# A nanobody against a DUF1318 protein

The target is a DUF1318 domain-containing protein from Robiginitomaculum sp. Its binding site centres on a helix that mixes hydrophobic and charged side chains.

Target sequence: MMKLATKFTSAVLALSLSVGGFALSASYASVAMAQTTSSKAIVDQAKTDNLVGERIDGYLALVNANAPAHVQAAVNEINIRRKSVYTKLARSGGTEVAVIARLSGEKLIAKAAPSTKIMGDDGVWRTR

Starting nanobody: EVQLVESGGGLVQAGGSLRLSCVASGIIVSKNIMAWYRQPPGNERDWVATIYKKVIIDADSVKGRFTVSRDNAKNTLYLQMNSLEPEDTATYYCWDKNNKIWGQGTLVTVSS

In silico complex, binder last:
Amino acid sequence: MMKLATKFTSAVLALSLSVGGFALSASYASVAMAQTTSSKAIVDQAKTDNLVGERIDGYLALVNANAPAHVQAAVNEINIRRKSVYTKLARSGGTEVAVIARLSGEKLIAKAAPSTKIMGDDGVWRTR
Amino acid sequence: EVQLVESGGGLVQAGGSLRLSCVASGIIVSKNIMAWYRQPPGNERDWVATIYKKVIIDADSVKGRFTVSRDNAKNTLYLQMNSLEPEDTATYYCWDKNNKIWGQGTLVTVSS
Repeated sequence: MMKLATKFTSAVLALSLSVGGFALSASYASVAMAQTTSSKAIVDQAKTDNLVGERIDGYLALVNANAPAHVQAAVNEINIRRKSVYTKLARSGGTEVAVIARLSGEKLIAKAAPSTKIMGDDGVWRTR
Repeated sequence: EVQLVESGGGLVQAGGSLRLSCVASGIIVSKNIMAWYRQPPGNERDWVATIYKKVIIDADSVKGRFTVSRDNAKNTLYLQMNSLEPEDTATYYCWDKNNKIWGQGTLVTVSS
């Protein structure tokens, strides 16, 4: 028995009990941290798989409408964070959010890995 | 007619500093999206940094070492380059994004 197993049956049981234990394993802290990291990791993998690309307007988009739901959720989360950053920069810089988003999109496309899907002004996906 | 004239390039040892200038005519630099690019020998032009109004966006490779600024009274864009590395060797160009006009470039050589 690996430690601490604990642990799934009830952990909540236990953790419930514990806990039981003890231990449900690699466990809840790891999952929480993985979730925080996971949106970036999901998008990075999805870019490699050509499911997600960078638009020149500063936001991610699905290249393929059939992308899994968790990929769409990761894209949405990252775009919300991007919009917040762009809004703060636009306010401090005395300009519009769309201008900042576009300048940031140009930076993101310039640093994207080769093979990344990108979308320019014409709305057409291309490989970088 | 829009003209951009870069200056301040030269030979510098690794770890050193240089300040580049881009004097503009025919535009007001504070009203346009202005950028610095560089072209290493035998390579394509790489984006370095962009300034528009109070916003500066810079490439990760130069973040913390290079600072873009502007003197509106002199209609001049600056690039302060610190902690220079041999990989920073390039011809540096000023770019007016609104008019799509390049300057002539100024050569920076960083020796080991």

Numbering runs sequentially along each chain, without an antibody scheme. The nanobody's CDR2 loop starts out against target V99, I100 and L103, while its D60 pairs with target K107 and K111, and its K97 with target E106. Nothing here is measured in a lab: all structures and outcomes are computed.

## CDR2 and the helix

Q: Binder Y52 rests on target T95 and V99, and binder I57 on L103 and K107. Where does Y52→L with I57→L stand against the start in predicted binding?

A: Behind it. No reliable pose emerges. Leucine may cover less surface than the tyrosine ring, but either replacement could be responsible.

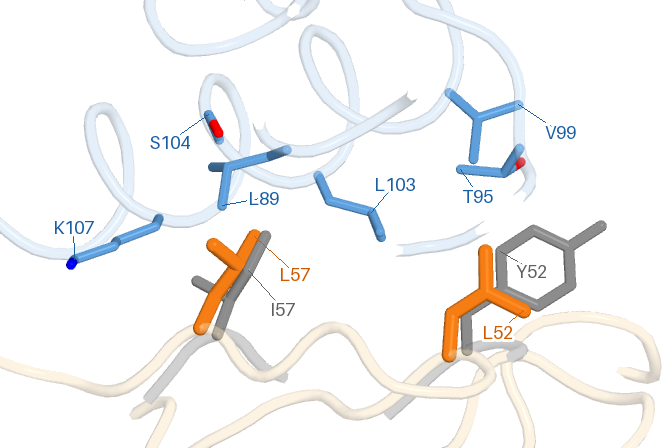
Y52→L and I57→L near target T95, V99, L103 and K107, with old side chains gray, new ones orange and target residues blue. Only one of the repeated predictions is pictured each time, with dashes for its possible hydrogen bonds; the text counts only contacts that most of the models share.

Q: True or false: at the same contacts, Y52→L with I57→R strengthens predicted binding.

A: False; it weakens, and the pose is again uncertain. Losing the ring is the shared suspect, though arginine may also sit poorly beside target K107.

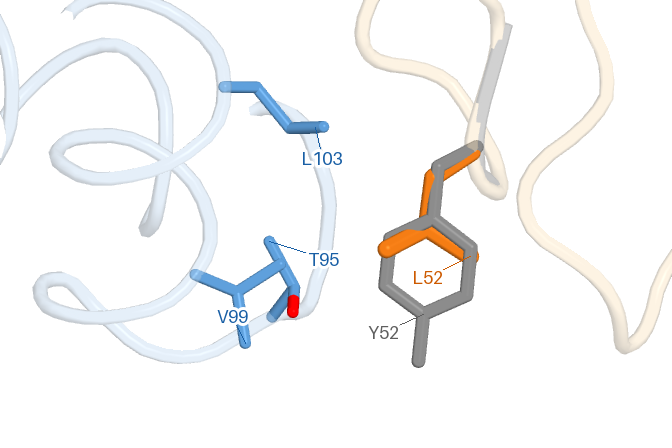
Y52→L, overlaid on the earlier pose, near target T95, V99 and L103.

Q: Binder K31 has no lasting contact, T50 touches target L103, and I57 touches L103 and K107. Is the target predicted to be held less tightly after K31→N, T50→N and I57→M?

A: No, far more tightly, making this the best design so far. N50 still touches L103 and now hydrogen-bonds to its backbone and to target E106. M57 lies against L103 and S104, and binder Y37 and W47 gain hydrogen bonds to E106. N31 stays uninvolved. The polar network and flexible methionine plausibly improve the fit, though no replacement is isolated.

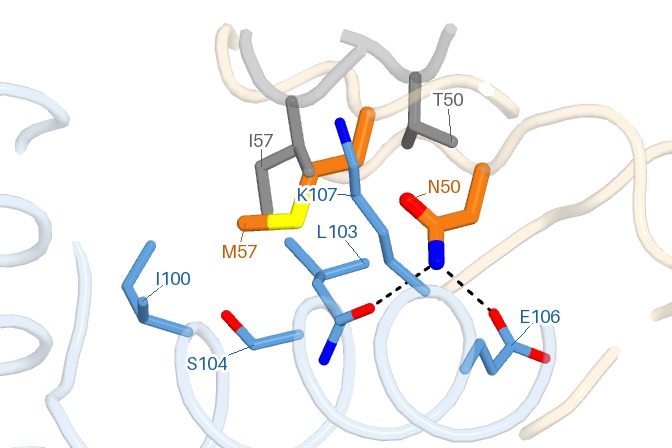
I57→M and T50→N near target L103, S104, E106 and K107.

## Around target V99, R102 and L103

Q: Binder I33 grazes target V99, R102 and L103, while N50 bonds to L103 and E106. How does I33→R with N50→L compare with the best design so far?

A: Far behind in predicted binding, with no dependable pose. Leucine cannot make asparagine's side-chain hydrogen bonds, and arginine may repel target R102.

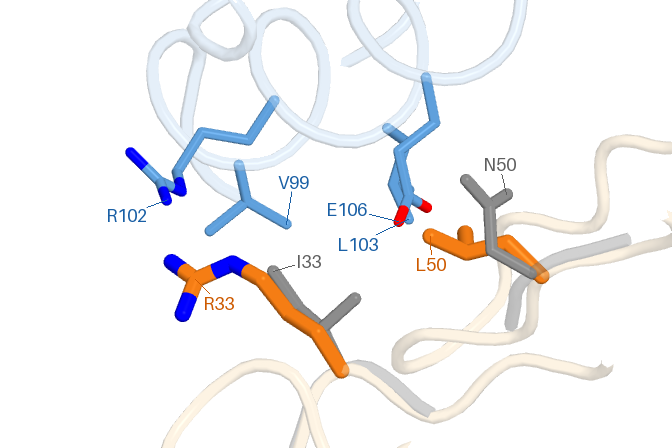
N50→L and I33→R, overlaid on the earlier pose, near target R102, L103 and E106.

Q: Binder Y52 now lies on target V99 and L103, and N50 bonds to L103 and E106. True or false: N50→W with Y52→E improves predicted binding.

A: False; it falls sharply, leaving the placement unresolved. Tryptophan may crowd the polar site, while glutamate would bring charge to a hydrophobic patch.

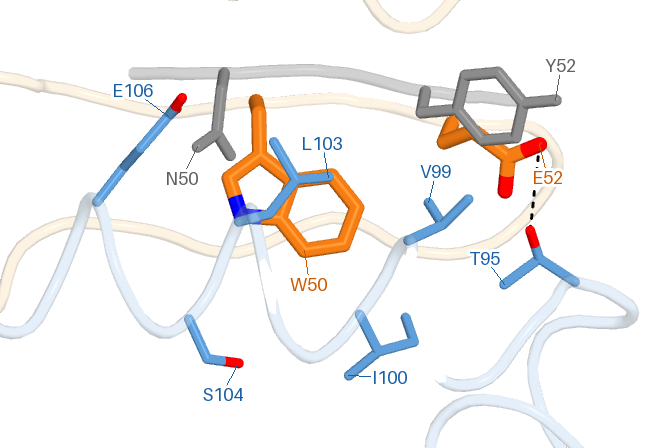
N50→W and Y52→E near target V99, L103 and E106.

Q: Binder I33 skirts target R102, Y52 covers V99 and L103, and K100 touches D121. Do I33→K, Y52→W and K100→E loosen the predicted grip?

A: Yes, greatly, and no convincing complex forms. Both new charges could face like charges, at R102 and D121, and tryptophan may be too bulky.

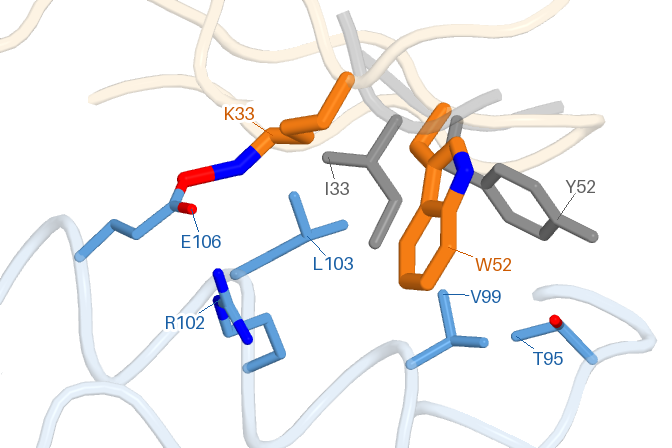
Y52→W and I33→K near target V99, R102 and L103.

Q: Binder I33 brushes target V99, R102 and L103, and D58 makes a backbone hydrogen bond to K107. Where do I33→F and D58→P leave predicted binding?

A: Far below the best design so far, without a trustworthy pose. Phenylalanine may not fit, and proline could distort the backbone that meets K107.

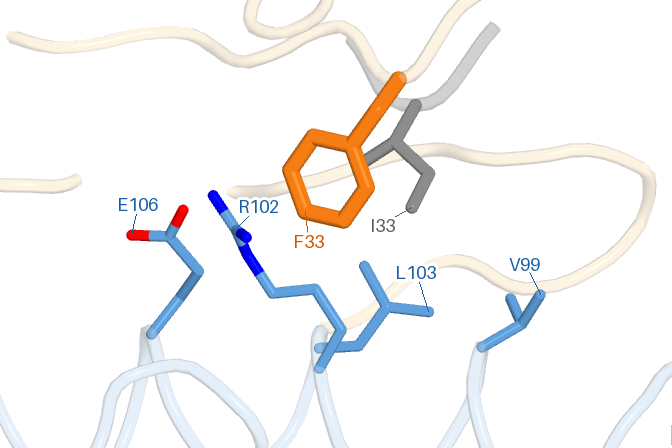
I33→F near target V99, R102, L103 and E106.

Q: True or false: I33→K with Y52→H, both at residues touching target V99 and L103, tightens predicted binding.

A: False; it is much weaker, and the pose is unclear. Histidine keeps a ring but is smaller and more polar, and lysine may again clash with R102's charge.

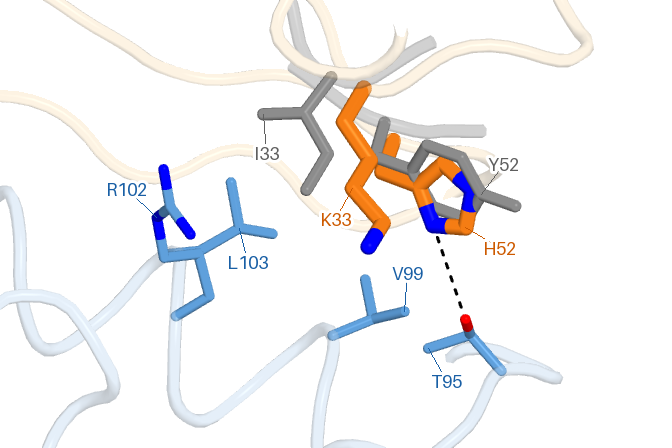
Y52→H and I33→K near target V99, R102 and L103.

Q: Binder Y52 and M57 flank target L103, and K100 meets D121. Is binding expected to weaken after Y52→V, M57→W and K100→R?

A: Yes, by a lot, and the nanobody finds no clear position. Shrinking one flank while enlarging the other may spoil the fit around L103.

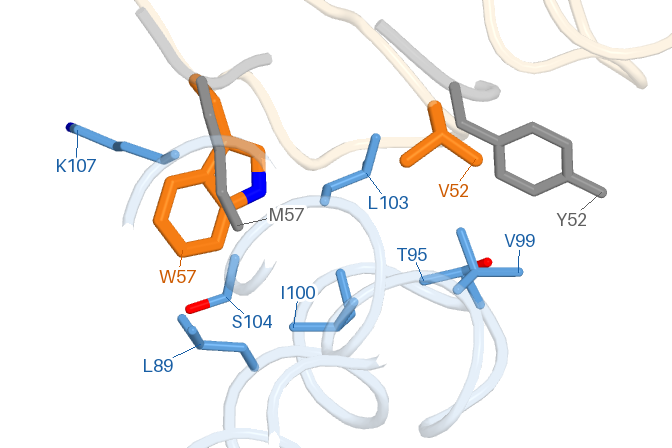
M57→W and Y52→V near target V99, L103 and S104.

Q: Binder I33 and Y52 both border target V99 and L103. How does I33→R with Y52→R rank in predicted binding?

A: Far behind the best design so far, with no credible pose. The arginines would crowd positive charge onto a hydrophobic patch near target R102.

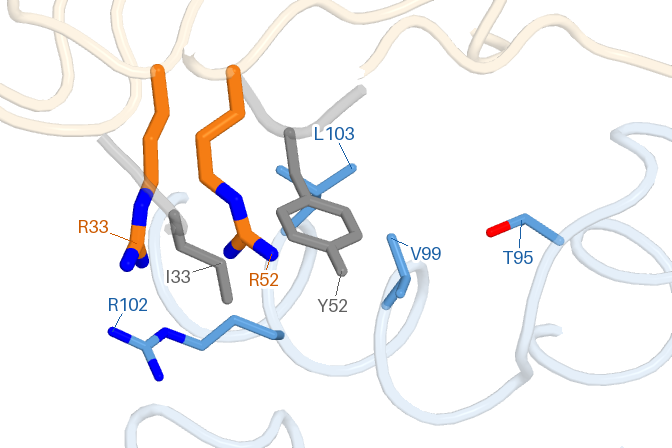
Y52→R and I33→R near target V99, R102 and L103.

## The edges and centre of the site

Q: Binder V55 contacts target I100 and L103, W95 skims E106, and K100 touches D121. True or false: V55→Y, W95→Q and K100→F strengthen predicted binding.

A: False; it weakens. Y55 hydrogen-bonds to the backbone of target L89 and G93 and touches G93, T95, I100 and L103. F100 still meets D121, but Q95 makes no lasting contact and binder K97 slips off R102. Losing positive charge near D121 may outweigh the added contacts.

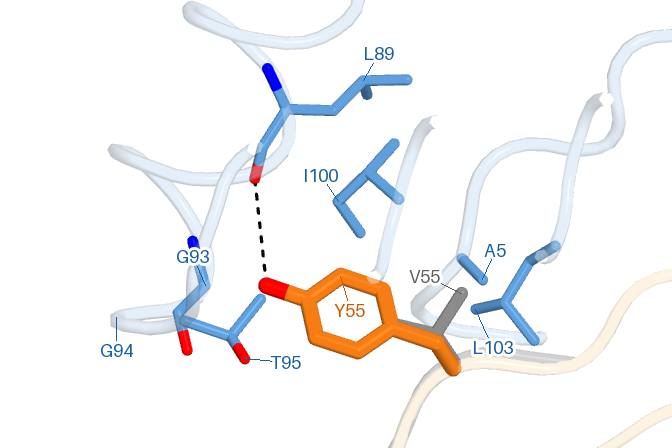
V55→Y, with the old binder overlaid on the new pose, near target L89, G93, T95, I100 and L103.

Q: Binder N31 has no regular partner, N50 bonds to target L103 and E106, and M57 touches L103 and S104. Will N31→K, N50→T and M57→L loosen predicted binding?

A: Yes, greatly. T50 and L57 touch only L103, and K31 remains uninvolved. The hydrogen bonds from positions 37, 47 and 50 to E106 vanish, though binder K54 gains a backbone bond to target G93. This near-return to the start suggests that N50, M57 or both seat the nanobody against E106.

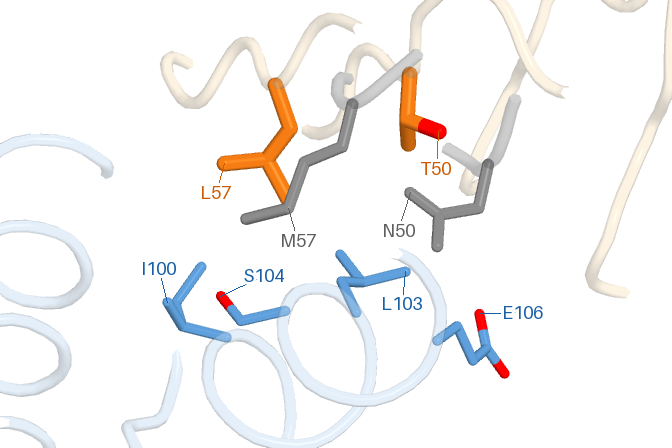
M57→L and N50→T near target L103, S104 and E106.

Q: Binder I33 lies at the fringe of target V99, R102 and L103, and M57 against L103 and S104. Where does I33→Q with M57→D stand?

A: Far behind the best design so far in predicted binding, with an unsettled pose. Both put polar groups beside L103, which probably prefers hydrophobic cover at these positions.

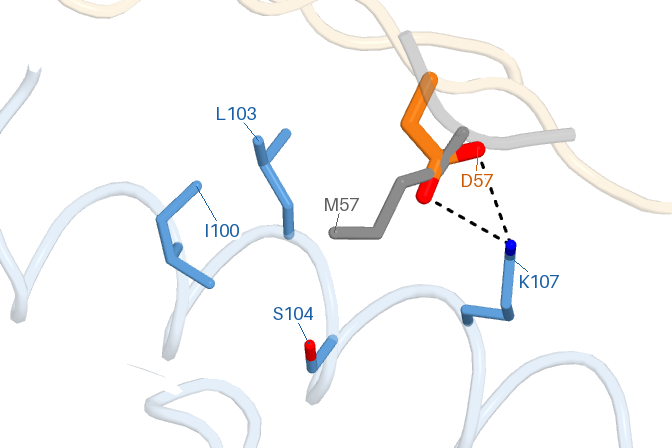
M57→D near target I100, L103, S104 and K107.

## CDR3 and the charged residues

Q: Binder I28 has no persistent contact, and W95 only grazes target E106. True or false: I28→T with W95→R improves predicted binding.

A: True, and this becomes the best design so far. Neither new residue makes a steady contact, W47 and N50 lose their hydrogen bonds to E106, and K97 stops resting on R102. The contacts do not explain the gain, though arginine might feel longer-range attraction to target E106 and D121.

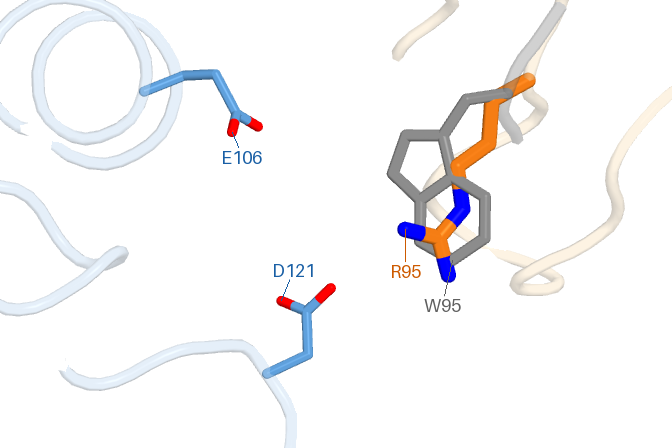
W95→R near target E106 and D121.

Q: Binder N50 bonds to target L103's backbone, M57 touches L103 and S104, and D58 now also forms a salt bridge with K107. Do N50→E, M57→V and D58→Y weaken predicted binding?

A: Yes, severely, and no firm pose remains. Glutamate may repel target E106, valine has less reach than methionine, and tyrosine cannot keep the salt bridge.

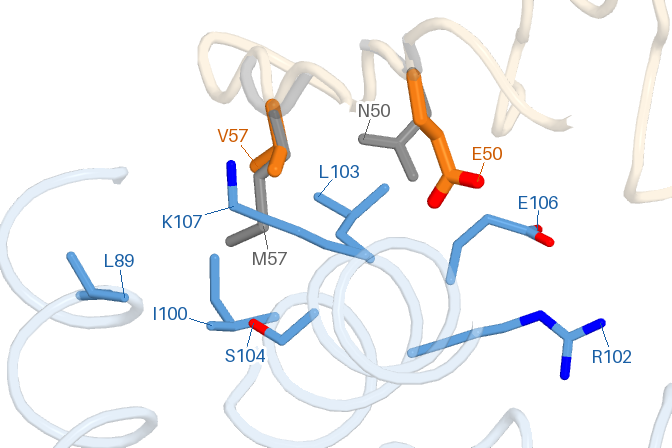
M57→V and N50→E, overlaid on the earlier pose, near target L103, S104, E106 and K107.

Q: Binder K97 pairs with target E106 but sits near the like-charged R102, and N98 has no stable contact. Where does K97→R with N98→E stand in predicted binding?

A: Ahead of the best design so far, so both replacements stay. The pose shifts. R97 forms salt bridges with E106 and D121 and hydrogen-bonds to the backbone of target I56 and R102. E98 pairs with R102, perhaps offsetting R97's nearby charge. Binder I33 settles against R102, N50 regains E106, and K100 bonds to D121's backbone. Charge matching probably helps, but the credit cannot be divided.

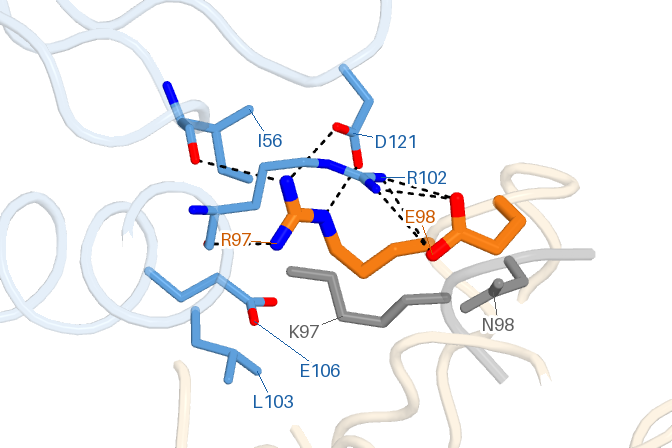
K97→R and N98→E near target I56, R102, E106 and D121.

## The whole interface

The best design overall carries I28→T, K31→N, T50→N, I57→M, W95→R, K97→R and N98→E. It is predicted to bind far better than the start, with a confidently modelled interface in which R95 now pairs with target D121.

Final nanobody: EVQLVESGGGLVQAGGSLRLSCVASGITVSNNIMAWYRQPPGNERDWVANIYKKVIMDADSVKGRFTVSRDNAKNTLYLQMNSLEPEDTATYYCRDRENKIWGQGTLVTVSS

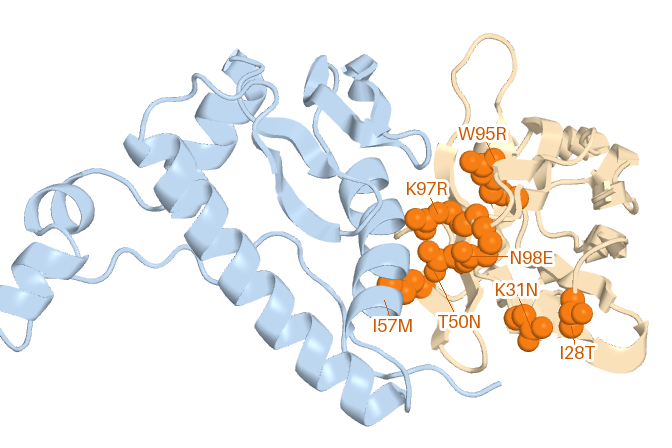
The final complex, with the target pale blue, the binder pale orange and changed side chains as orange spheres.

The predictions favor hydrophobic cover for target V99, I100 and L103, supplied by binder I33, Y52, V55 and M57. Beside it, they favor a small amide, N50, bonding to L103's backbone and sharing E106 with Y37. Around this core they favor complementary charge: R97 for target E106 and D121, R95 for D121, E98 for R102, and D60 for K107 and K111, with D58's backbone also holding K107.

They disfavor charge or extra bulk at binder position 33, giving up Y52 or N50, and a charged, branched or bulky substitute for M57. These replacements always came in combination, so each warning is an inference.